# An antibody against a Citrobacter LuxR-type regulator

A glutamate stands among hydrophobic side chains on one helix of the target, a LuxR C-terminal-related transcriptional regulator from Citrobacter, modelled here from what may be a single domain. The binder was an antibody Fv, numbered sequentially along each chain.

Target sequence: MSGNESVTVMDSQRYPKVTLNVSISPWVADVLNKKEYMVLEFLLIGFNVKTISDIQRGNIKTISSRKMSIYRKLSIISDTTLYRDLLEQNAIVLSKLDI

Starting Fv: VH: QVQLVQSGAEVKKPGSSVKVSCKASGGTFNNYALGWVRQAPGQGLEWVGSVLANYGIANYARKFQGRVTITADKSSNIAYMELTSLRFEDTAVYYCARQQLVEDDDGEYYWNLSMFVWGQGTTVTVSS VL: QSALTQPPSASGSPGQSVTISCTGTYNDFRKYSDVSWYQQHAGKVPKLMIFEVSKRPSGVPDRFSGSKSGNTASLTVSGLQAEDEADYYCSSSTLLNLRTVFGGGTKLTVL

Predicted starting complex, target first:
Amino acid sequence: MSGNESVTVMDSQRYPKVTLNVSISPWVADVLNKKEYMVLEFLLIGFNVKTISDIQRGNIKTISSRKMSIYRKLSIISDTTLYRDLLEQNAIVLSKLDI
Amino acid sequence: QVQLVQSGAEVKKPGSSVKVSCKASGGTFNNYALGWVRQAPGQGLEWVGSVLANYGIANYARKFQGRVTITADKSSNIAYMELTSLRFEDTAVYYCARQQLVEDDDGEYYWNLSMFVWGQGTTVTVSS
Amino acid sequence: QSALTQPPSASGSPGQSVTISCTGTYNDFRKYSDVSWYQQHAGKVPKLMIFEVSKRPSGVPDRFSGSKSGNTASLTVSGLQAEDEADYYCSSSTLLNLRTVFGGGTKLTVL
Repeated sequence: MSGNESVTVMDSQRYPKVTLNVSISPWVADVLNKKEYMVLEFLLIGFNVKTISDIQRGNIKTISSRKMSIYRKLSIISDTTLYRDLLEQNAIVLSKLDI
Repeated sequence: QVQLVQSGAEVKKPGSSVKVSCKASGGTFNNYALGWVRQAPGQGLEWVGSVLANYGIANYARKFQGRVTITADKSSNIAYMELTSLRFEDTAVYYCARQQLVEDDDGEYYWNLSMFVWGQGTTVTVSS
Repeated sequence: QSALTQPPSASGSPGQSVTISCTGTYNDFRKYSDVSWYQQHAGKVPKLMIFEVSKRPSGVPDRFSGSKSGNTASLTVSGLQAEDEADYYCSSSTLLNLRTVFGGGTKLTVL
């Protein structure tokens, strides 16, 4: 595994110190309801539907439905294109600031 | 009913480190955010950082970046805040606090990052 | 890094209403931001009084109310009582960044 360094980067200490500095653009809150907005936040953190449902003690089908609604409303093609699709619409902004 | 019990007061010299513990009693840290907040004498509340213990995700206020590490051990329900390279201005009471799930009008649970449960505080004094 | 702006003090007589303001940036007070208020009596730990702008935890009397308009949140204490004399802190939290920011605090005096 070329990957001793890639594994080490994720866990050289107990918890990674730097998360992605992501800002959701204001207009997104006019498109998504509050529950969808929170699911989007978890998705951007990097959690999948199973983890989100565990965190919220929620119904996995309900969380999955909200994810699909988000993807439809924001024209997201797939899980692997989530960030690209949001960046192209200016739905999110990335920065290395202020956390 | 969960209670947060913190380790005792510490007196430290400048340049040293302190590690404050916070133990959950009657509850757990699993699937909750845990935050650390400090208050210098005569001053207001200041957020230090937070952690999602089960998921290895933490974030820190910019002024503490590089000097603070917040961890949690889900099996023991103990969280820690370690602050290094201590300075005189780090003299403060350090609180741990836990968010909780809230139930909306439809009976669904969601996370709320407000700090519903607070530890008693740990006084850290940095002096020569 | 930014702190939310609160007046350093506020006062009122028993039975009156007092409103404490808390001003931040747009990024502090997005539409779905979690805005909270904490009460701290001298020498005591903080206590959550308001969350999600206007909701009260169990056991907080309804004379404590919260609101938000634009970049300003407000805590109103009606029917002011002597035990309401304390420091009050607003806070805003964002899930995506696990970020919490506090206001500078307001000392409420009951005359």

That glutamate, Glu41, lay beneath CDR-L3, while the heavy chain covered the target's Phe47 and Ile55 to Arg57. Every structure, and every gain, loss or tie described here, was calculated rather than measured. Each round mutated the running best, initially the starting Fv.

## CDR-H2 and the CDR-L3 leucines

Round 1 combined heavy-chain Tyr55Leu and Asp104Asn, and predicted affinity decreased. The tyrosine had spanned the target's Phe47, Thr51 and Ile55, but leucine reached only Phe47. Neutral asparagine gave up the salt bridge to target Lys35, and the pose shifted. Either loss could have mattered.

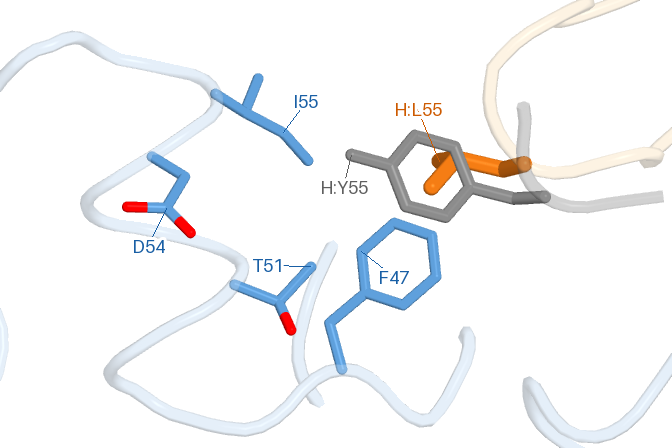
Heavy-chain Tyr55Leu near Phe47, Thr51 and Ile55, with the old side chain gray, the new one orange and target residues blue. In every panel, a dashed line is a polar contact in that particular model; a bond that most other predictions lack is treated as absent in the text.

In round 2, light-chain Tyr26Arg and Leu95Met left the ranking about level. Arginine packed against target Pro26 as tyrosine had. In a shifted pose, methionine kept the leucine's contact with target Phe42 but not Glu41 or Ile45, suggesting some latitude in hydrophobic shape.

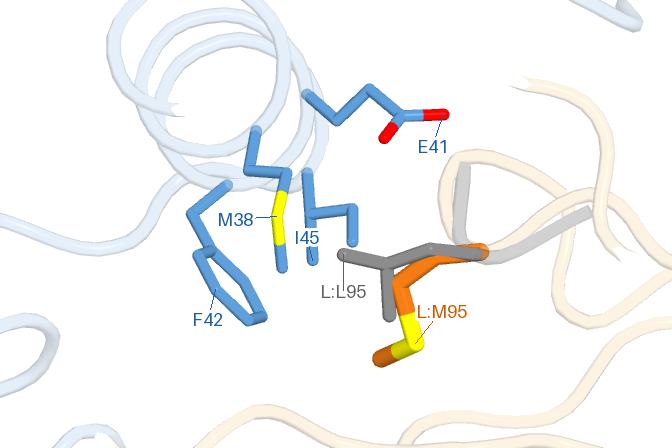
Light-chain Leu95Met beside target Met38, Glu41, Phe42 and Ile45.

Light-chain Leu95Ser and Leu96Lys, in round 3, were strongly disfavored by the calculation. Serine hydrogen-bonded to target Glu41 but abandoned Phe42 and Ile45. Lysine bonded to the target's Val22 backbone, yet lost packing on Val22 and Leu44 and the backbone bond to Glu41. The new polar contacts apparently could not repay the lost hydrophobic burial.

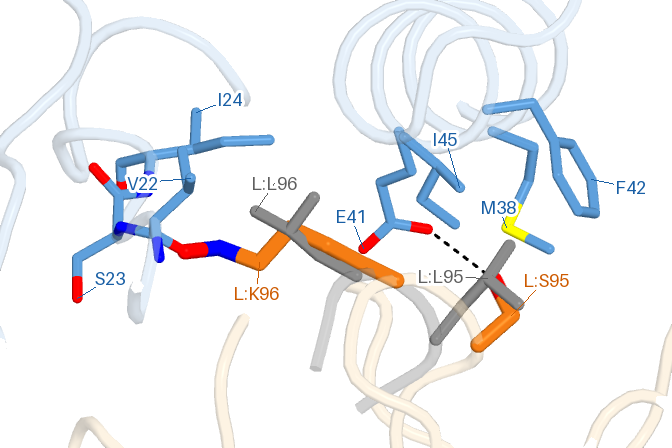
Light-chain Leu95Ser and Leu96Lys with target Val22, Ile24, Glu41, Phe42 and Ile45.

Round 4 tried light-chain Tyr26Trp and Leu95Ile, with little change in predicted affinity. Tryptophan still rested on target Pro26. Isoleucine retained the target's Glu41 and Phe42 and traded Ile45 for Met38, a seemingly even hydrophobic exchange.

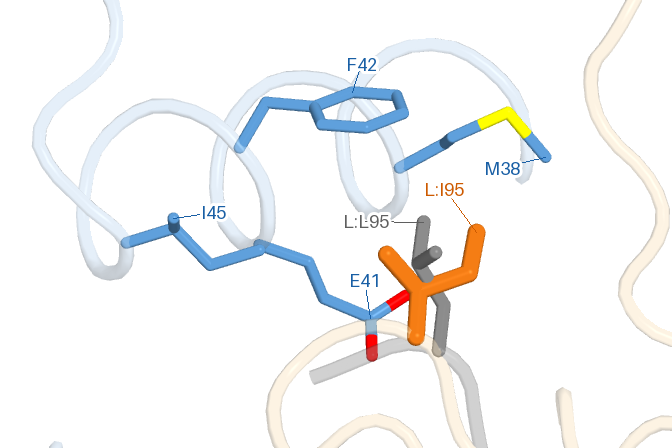
Light-chain Leu95Ile among target Met38, Glu41, Phe42 and Ile45.

With heavy-chain Asn59Gly and light-chain Leu96Asp, round 5 ranked lower. Position 59 made no lasting contact either way. Aspartate kept the backbone bond to target Glu41 but lost Val22, Ile24 and Leu44, and the pose moved. Placing its negative charge near Glu41 probably added to the cost.

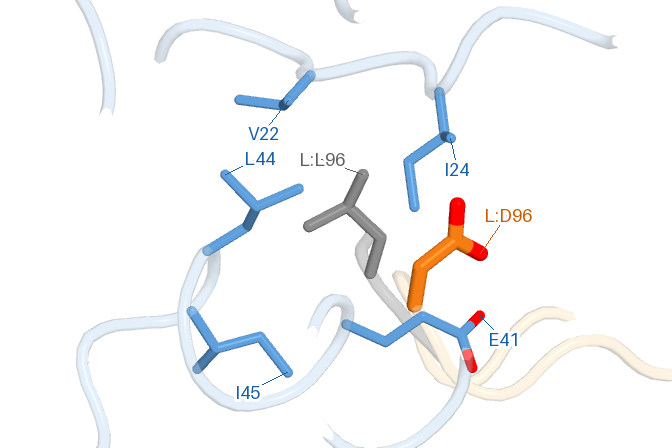
Light-chain Leu96Asp with target Val22, Ile24, Glu41 and Leu44.

## CDR-L1 and the heavy-chain loops

Round 6 paired heavy-chain Asn59Asp with light-chain Tyr32Met and underperformed badly in silico. Position 59 again stayed clear. The tyrosine had hydrogen-bonded to the backbone of target Ala29, Leu32 and Lys34 and packed on Ala29, Asn33, Lys34 and Tyr37. Methionine, lacking ring and hydroxyl, held none of this. The pose shifted, and light-chain Lys31 lost its bond to Ala29.

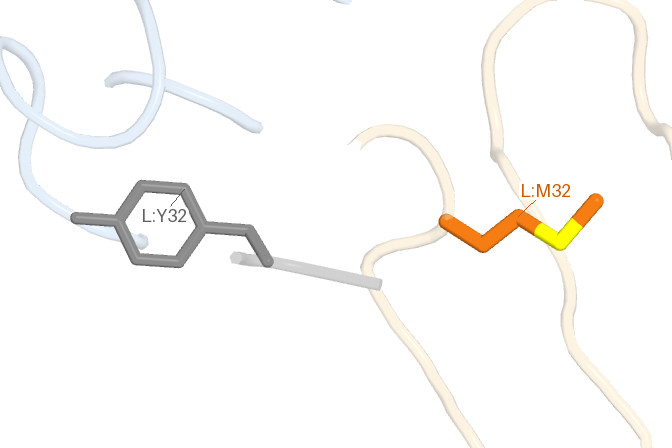
Light-chain Tyr32Met, with the old binder laid onto the new pose and no target residue near enough to draw.

Heavy-chain Asn54Tyr and light-chain Arg30Gly ranked about even with the running best in round 7, although the pose moved. Neither residue at 54 engaged the target, and the arginine had only grazed its Ser23 and Ile24, so there was seemingly little to lose.

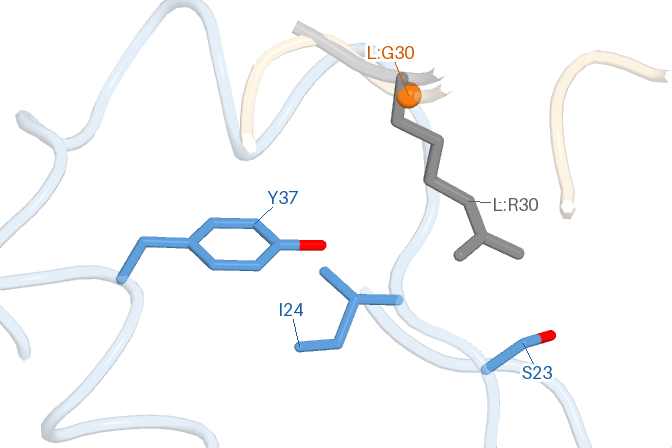
Light-chain Arg30Gly near target Ser23, Ile24 and Tyr37.

Round 8 introduced heavy-chain Ala53Met and Tyr109Leu, and the calculation was largely indifferent. Methionine merely brushed target Gln13. Leucine packed on the target's Gln56 and Arg57 and made a backbone bond with Gln56, which tyrosine had scarcely reached. Heavy-chain Leu101 and Glu108 lost some packing, perhaps cancelling the gain.

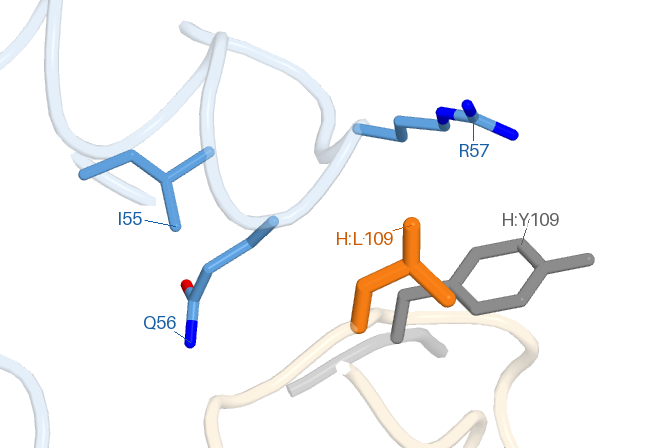
Heavy-chain Tyr109Leu beside target Ile55, Gln56 and Arg57.

For heavy-chain Tyr55Lys with light-chain Tyr32Asp, in round 9, predicted affinity decreased sharply. Of the heavy-chain tyrosine's partners, lysine kept only target Phe47. Aspartate touched target Tyr37 but lost the hydrogen-bond network and brought like charge near Glu41. The pose shifted, and the salt bridge from light-chain Glu52 to target Lys34 broke. With round 6, this suggested that light-chain Tyr32 anchored its surroundings.

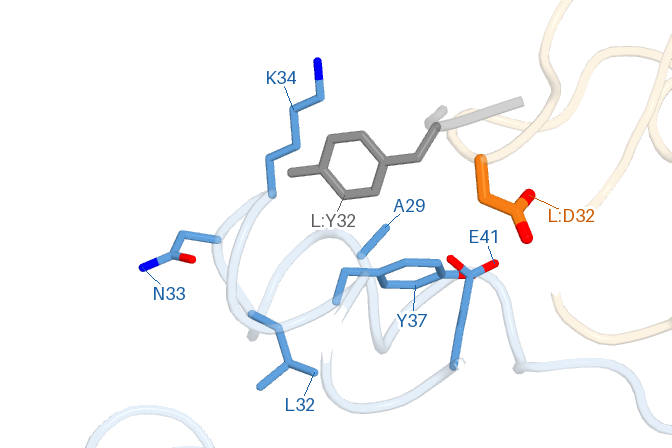
Light-chain Tyr32Asp with target Ala29, Leu32, Asn33, Lys34, Tyr37 and Glu41.

## CDR-H3 and its neighbours

Round 10, heavy-chain Leu101Gln and Tyr109Trp, was roughly a tie. Glutamine exchanged packing on target Gln56 and Arg57 for a hydrogen bond to the Ile55 backbone, while tryptophan settled against Arg57. This edge seemed to accept either kind of contact.

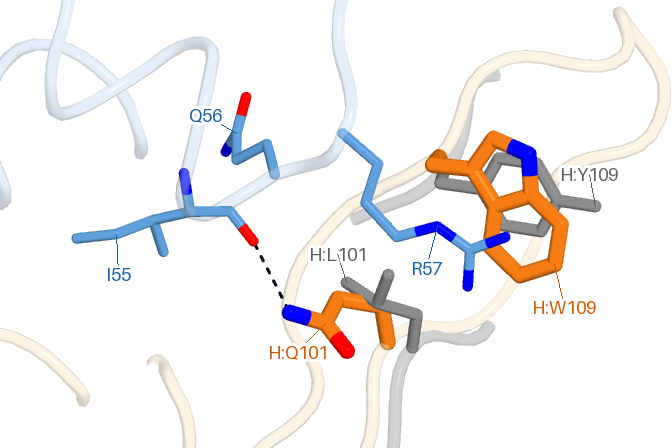
Heavy-chain Leu101Gln and Tyr109Trp by target Ile55, Gln56 and Arg57.

Heavy-chain Leu52Gly and Tyr109Lys underperformed in silico in round 11. Glycine left no side chain to pack on target Phe47, and lysine, like tyrosine, hardly met target Gln56. The lost packing was the more visible explanation, though neither mutation was tested alone.

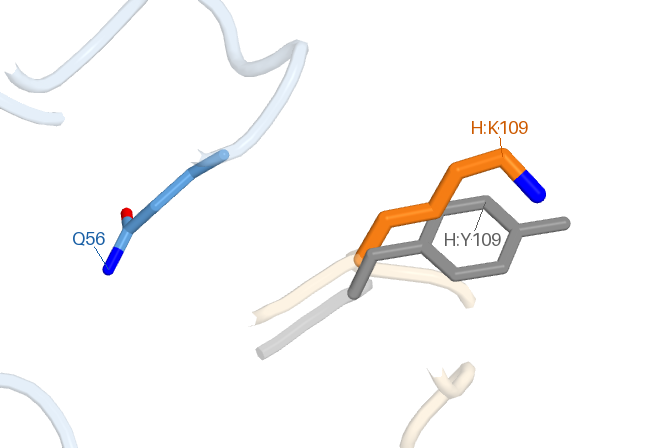
Heavy-chain Tyr109Lys near target Gln56.

In round 12, heavy-chain Tyr109Asn and Trp111Phe increased predicted affinity, and the pair became part of the running best. Asparagine only skimmed the target. Phenylalanine preserved tryptophan's packing on target Phe42 and Ile55, added Met38, and formed a backbone hydrogen bond to Gln56. The smaller ring may have let the loop seat more closely, but the credit belongs to the pair.

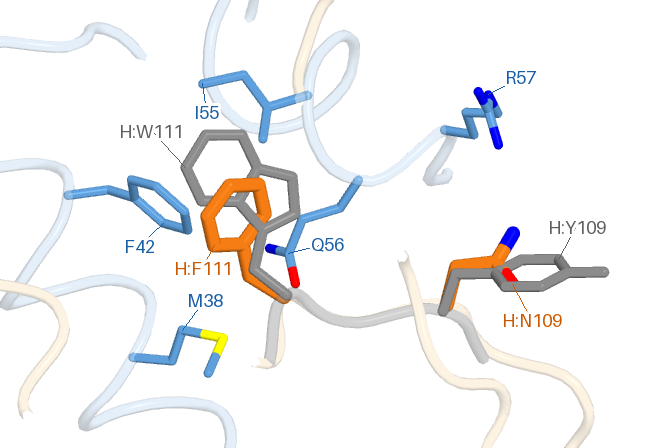
Heavy-chain Trp111Phe and Tyr109Asn with target Met38, Phe42, Ile55, Gln56 and Arg57.

Round 13 added heavy-chain Gln99Asn and light-chain Asn97His, which ranked higher and were also carried forward. Position 99 had no stable target contact before or after. Histidine kept the bond to the target's Val22 backbone that asparagine made in the running best, and gained another to Asn21. Its longer reach plausibly helped, though an indirect effect of Gln99Asn remained possible.

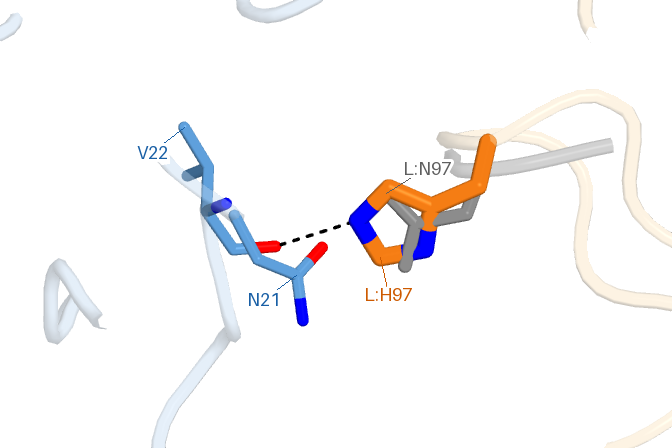
Light-chain Asn97His beside target Asn21 and Val22.

## The flanks and the hydrophobic face

Heavy-chain Ala33Pro with light-chain Arg30Gly, in round 14, was disfavored by the calculation. Neither residue at 33 held the target. Unlike in round 7, the arginine had by now been hydrogen-bonding to the target's Ile24 backbone, so glycine removed more. Heavy-chain Arg62 also lost its bond to target Asp98, and proline may have strained its loop.

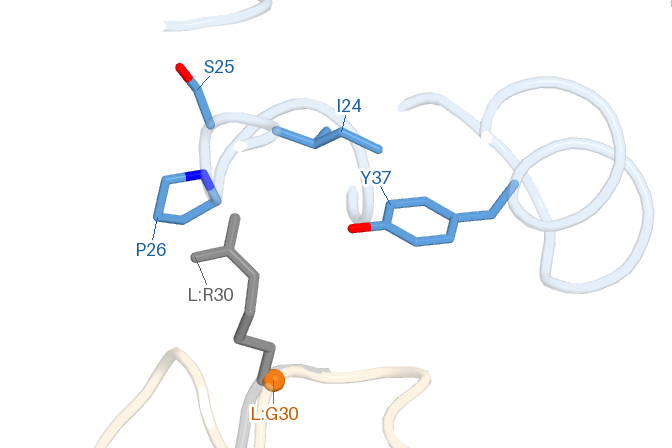
Light-chain Arg30Gly near target Ile24, Ser25, Pro26 and Tyr37.

Predicted affinity held about steady for heavy-chain Leu101Val and Tyr110Asp in round 15. Valine retained target Arg57 but not Gln56, and position 110 stayed peripheral. Heavy-chain Phe111 lost its backbone bond, but new CDR-H1 contacts with Arg57 may have compensated.

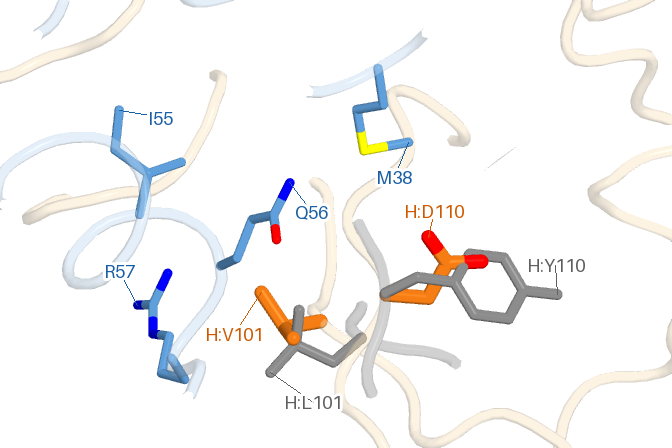
Heavy-chain Leu101Val and Tyr110Asp with target Met38, Ile55, Gln56 and Arg57.

Round 16 brought light-chain Leu95Phe and Leu96Asn, and the design ranked lower. Phenylalanine kept the leucine's partners and added target Met38. Asparagine bonded to the target's Val22 backbone but surrendered packing on Val22, Ile24 and Leu44 and the backbone bond to Glu41. The pose shifted, and once again a polar residue at 96 accompanied a decline.

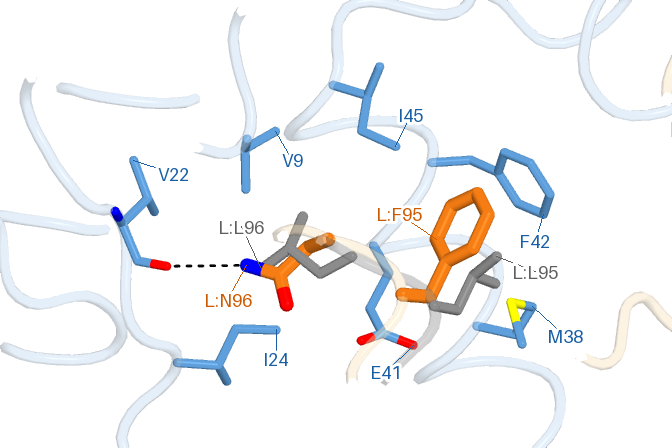
Light-chain Leu95Phe and Leu96Asn with target Val22, Ile24, Met38, Glu41, Phe42 and Ile45.

In round 17, heavy-chain Tyr55Ile and light-chain Leu95Val decreased predicted affinity. Isoleucine touched target Phe47 but missed the target's Thr51 and Ile55. Valine traded target Ile45 for Met38, much as isoleucine had in the neutral round 4, so the missing tyrosine was the likelier cause.

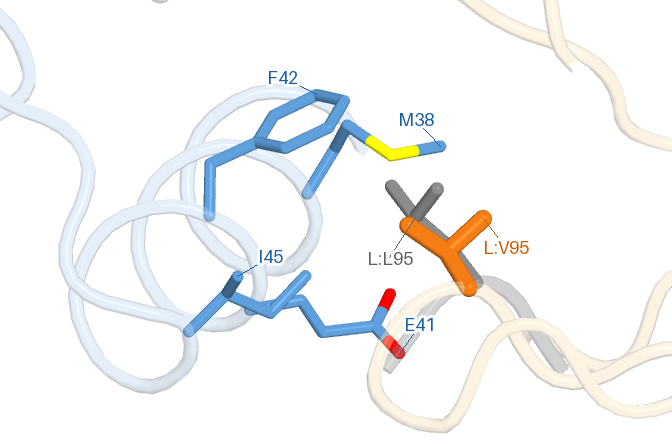
Light-chain Leu95Val among target Met38, Glu41, Phe42 and Ile45.

## The whole interface

The best design overall came from round 13, carrying heavy-chain Gln99Asn, Tyr109Asn and Trp111Phe and light-chain Asn97His. It far outperformed the starting Fv in silico, with a confidently predicted interface.

Final Fv: VH: QVQLVQSGAEVKKPGSSVKVSCKASGGTFNNYALGWVRQAPGQGLEWVGSVLANYGIANYARKFQGRVTITADKSSNIAYMELTSLRFEDTAVYYCARNQLVEDDDGENYFNLSMFVWGQGTTVTVSS VL: QSALTQPPSASGSPGQSVTISCTGTYNDFRKYSDVSWYQQHAGKVPKLMIFEVSKRPSGVPDRFSGSKSGNTASLTVSGLQAEDEADYYCSSSTLLHLRTVFGGGTKLTVL

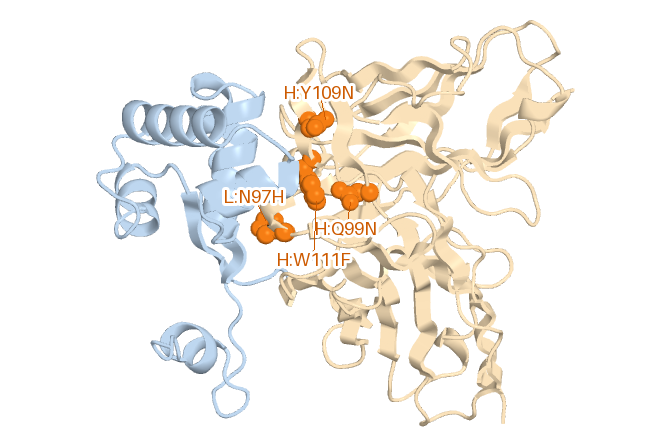
The final complex, with the target pale blue, the binder pale orange and side chains that differ from the start as orange spheres.

Because mutations came in pairs, preferences at single positions remain inferences. On the light chain, the predictions favor Tyr32 against the target's Ala29 to Tyr37 stretch, Leu96 on its Val22, Ile24 and Leu44, and a medium-sized hydrophobe at 95 over its Phe42. They also favor His97 bonding to target Asn21 and Val22, and keeping Arg30 once it reaches the target's Ile24 backbone.

On the heavy chain, they favor Tyr55 and Leu52 over target Phe47, and Phe111, introduced with Asn109, against target Phe42 and Ile55. Acidic Asp104 and Glu108 complement the target's Lys35, with Glu108 also reaching Arg66. Light-chain 26 and heavy-chain 101 and 110 appear tolerant.

The predictions argue against replacing light-chain Tyr32 or heavy-chain Tyr55, putting polar side chains at light-chain 96, and bringing acids near target Glu41. Despite that glutamate's charge, they favor hydrophobic cover around it.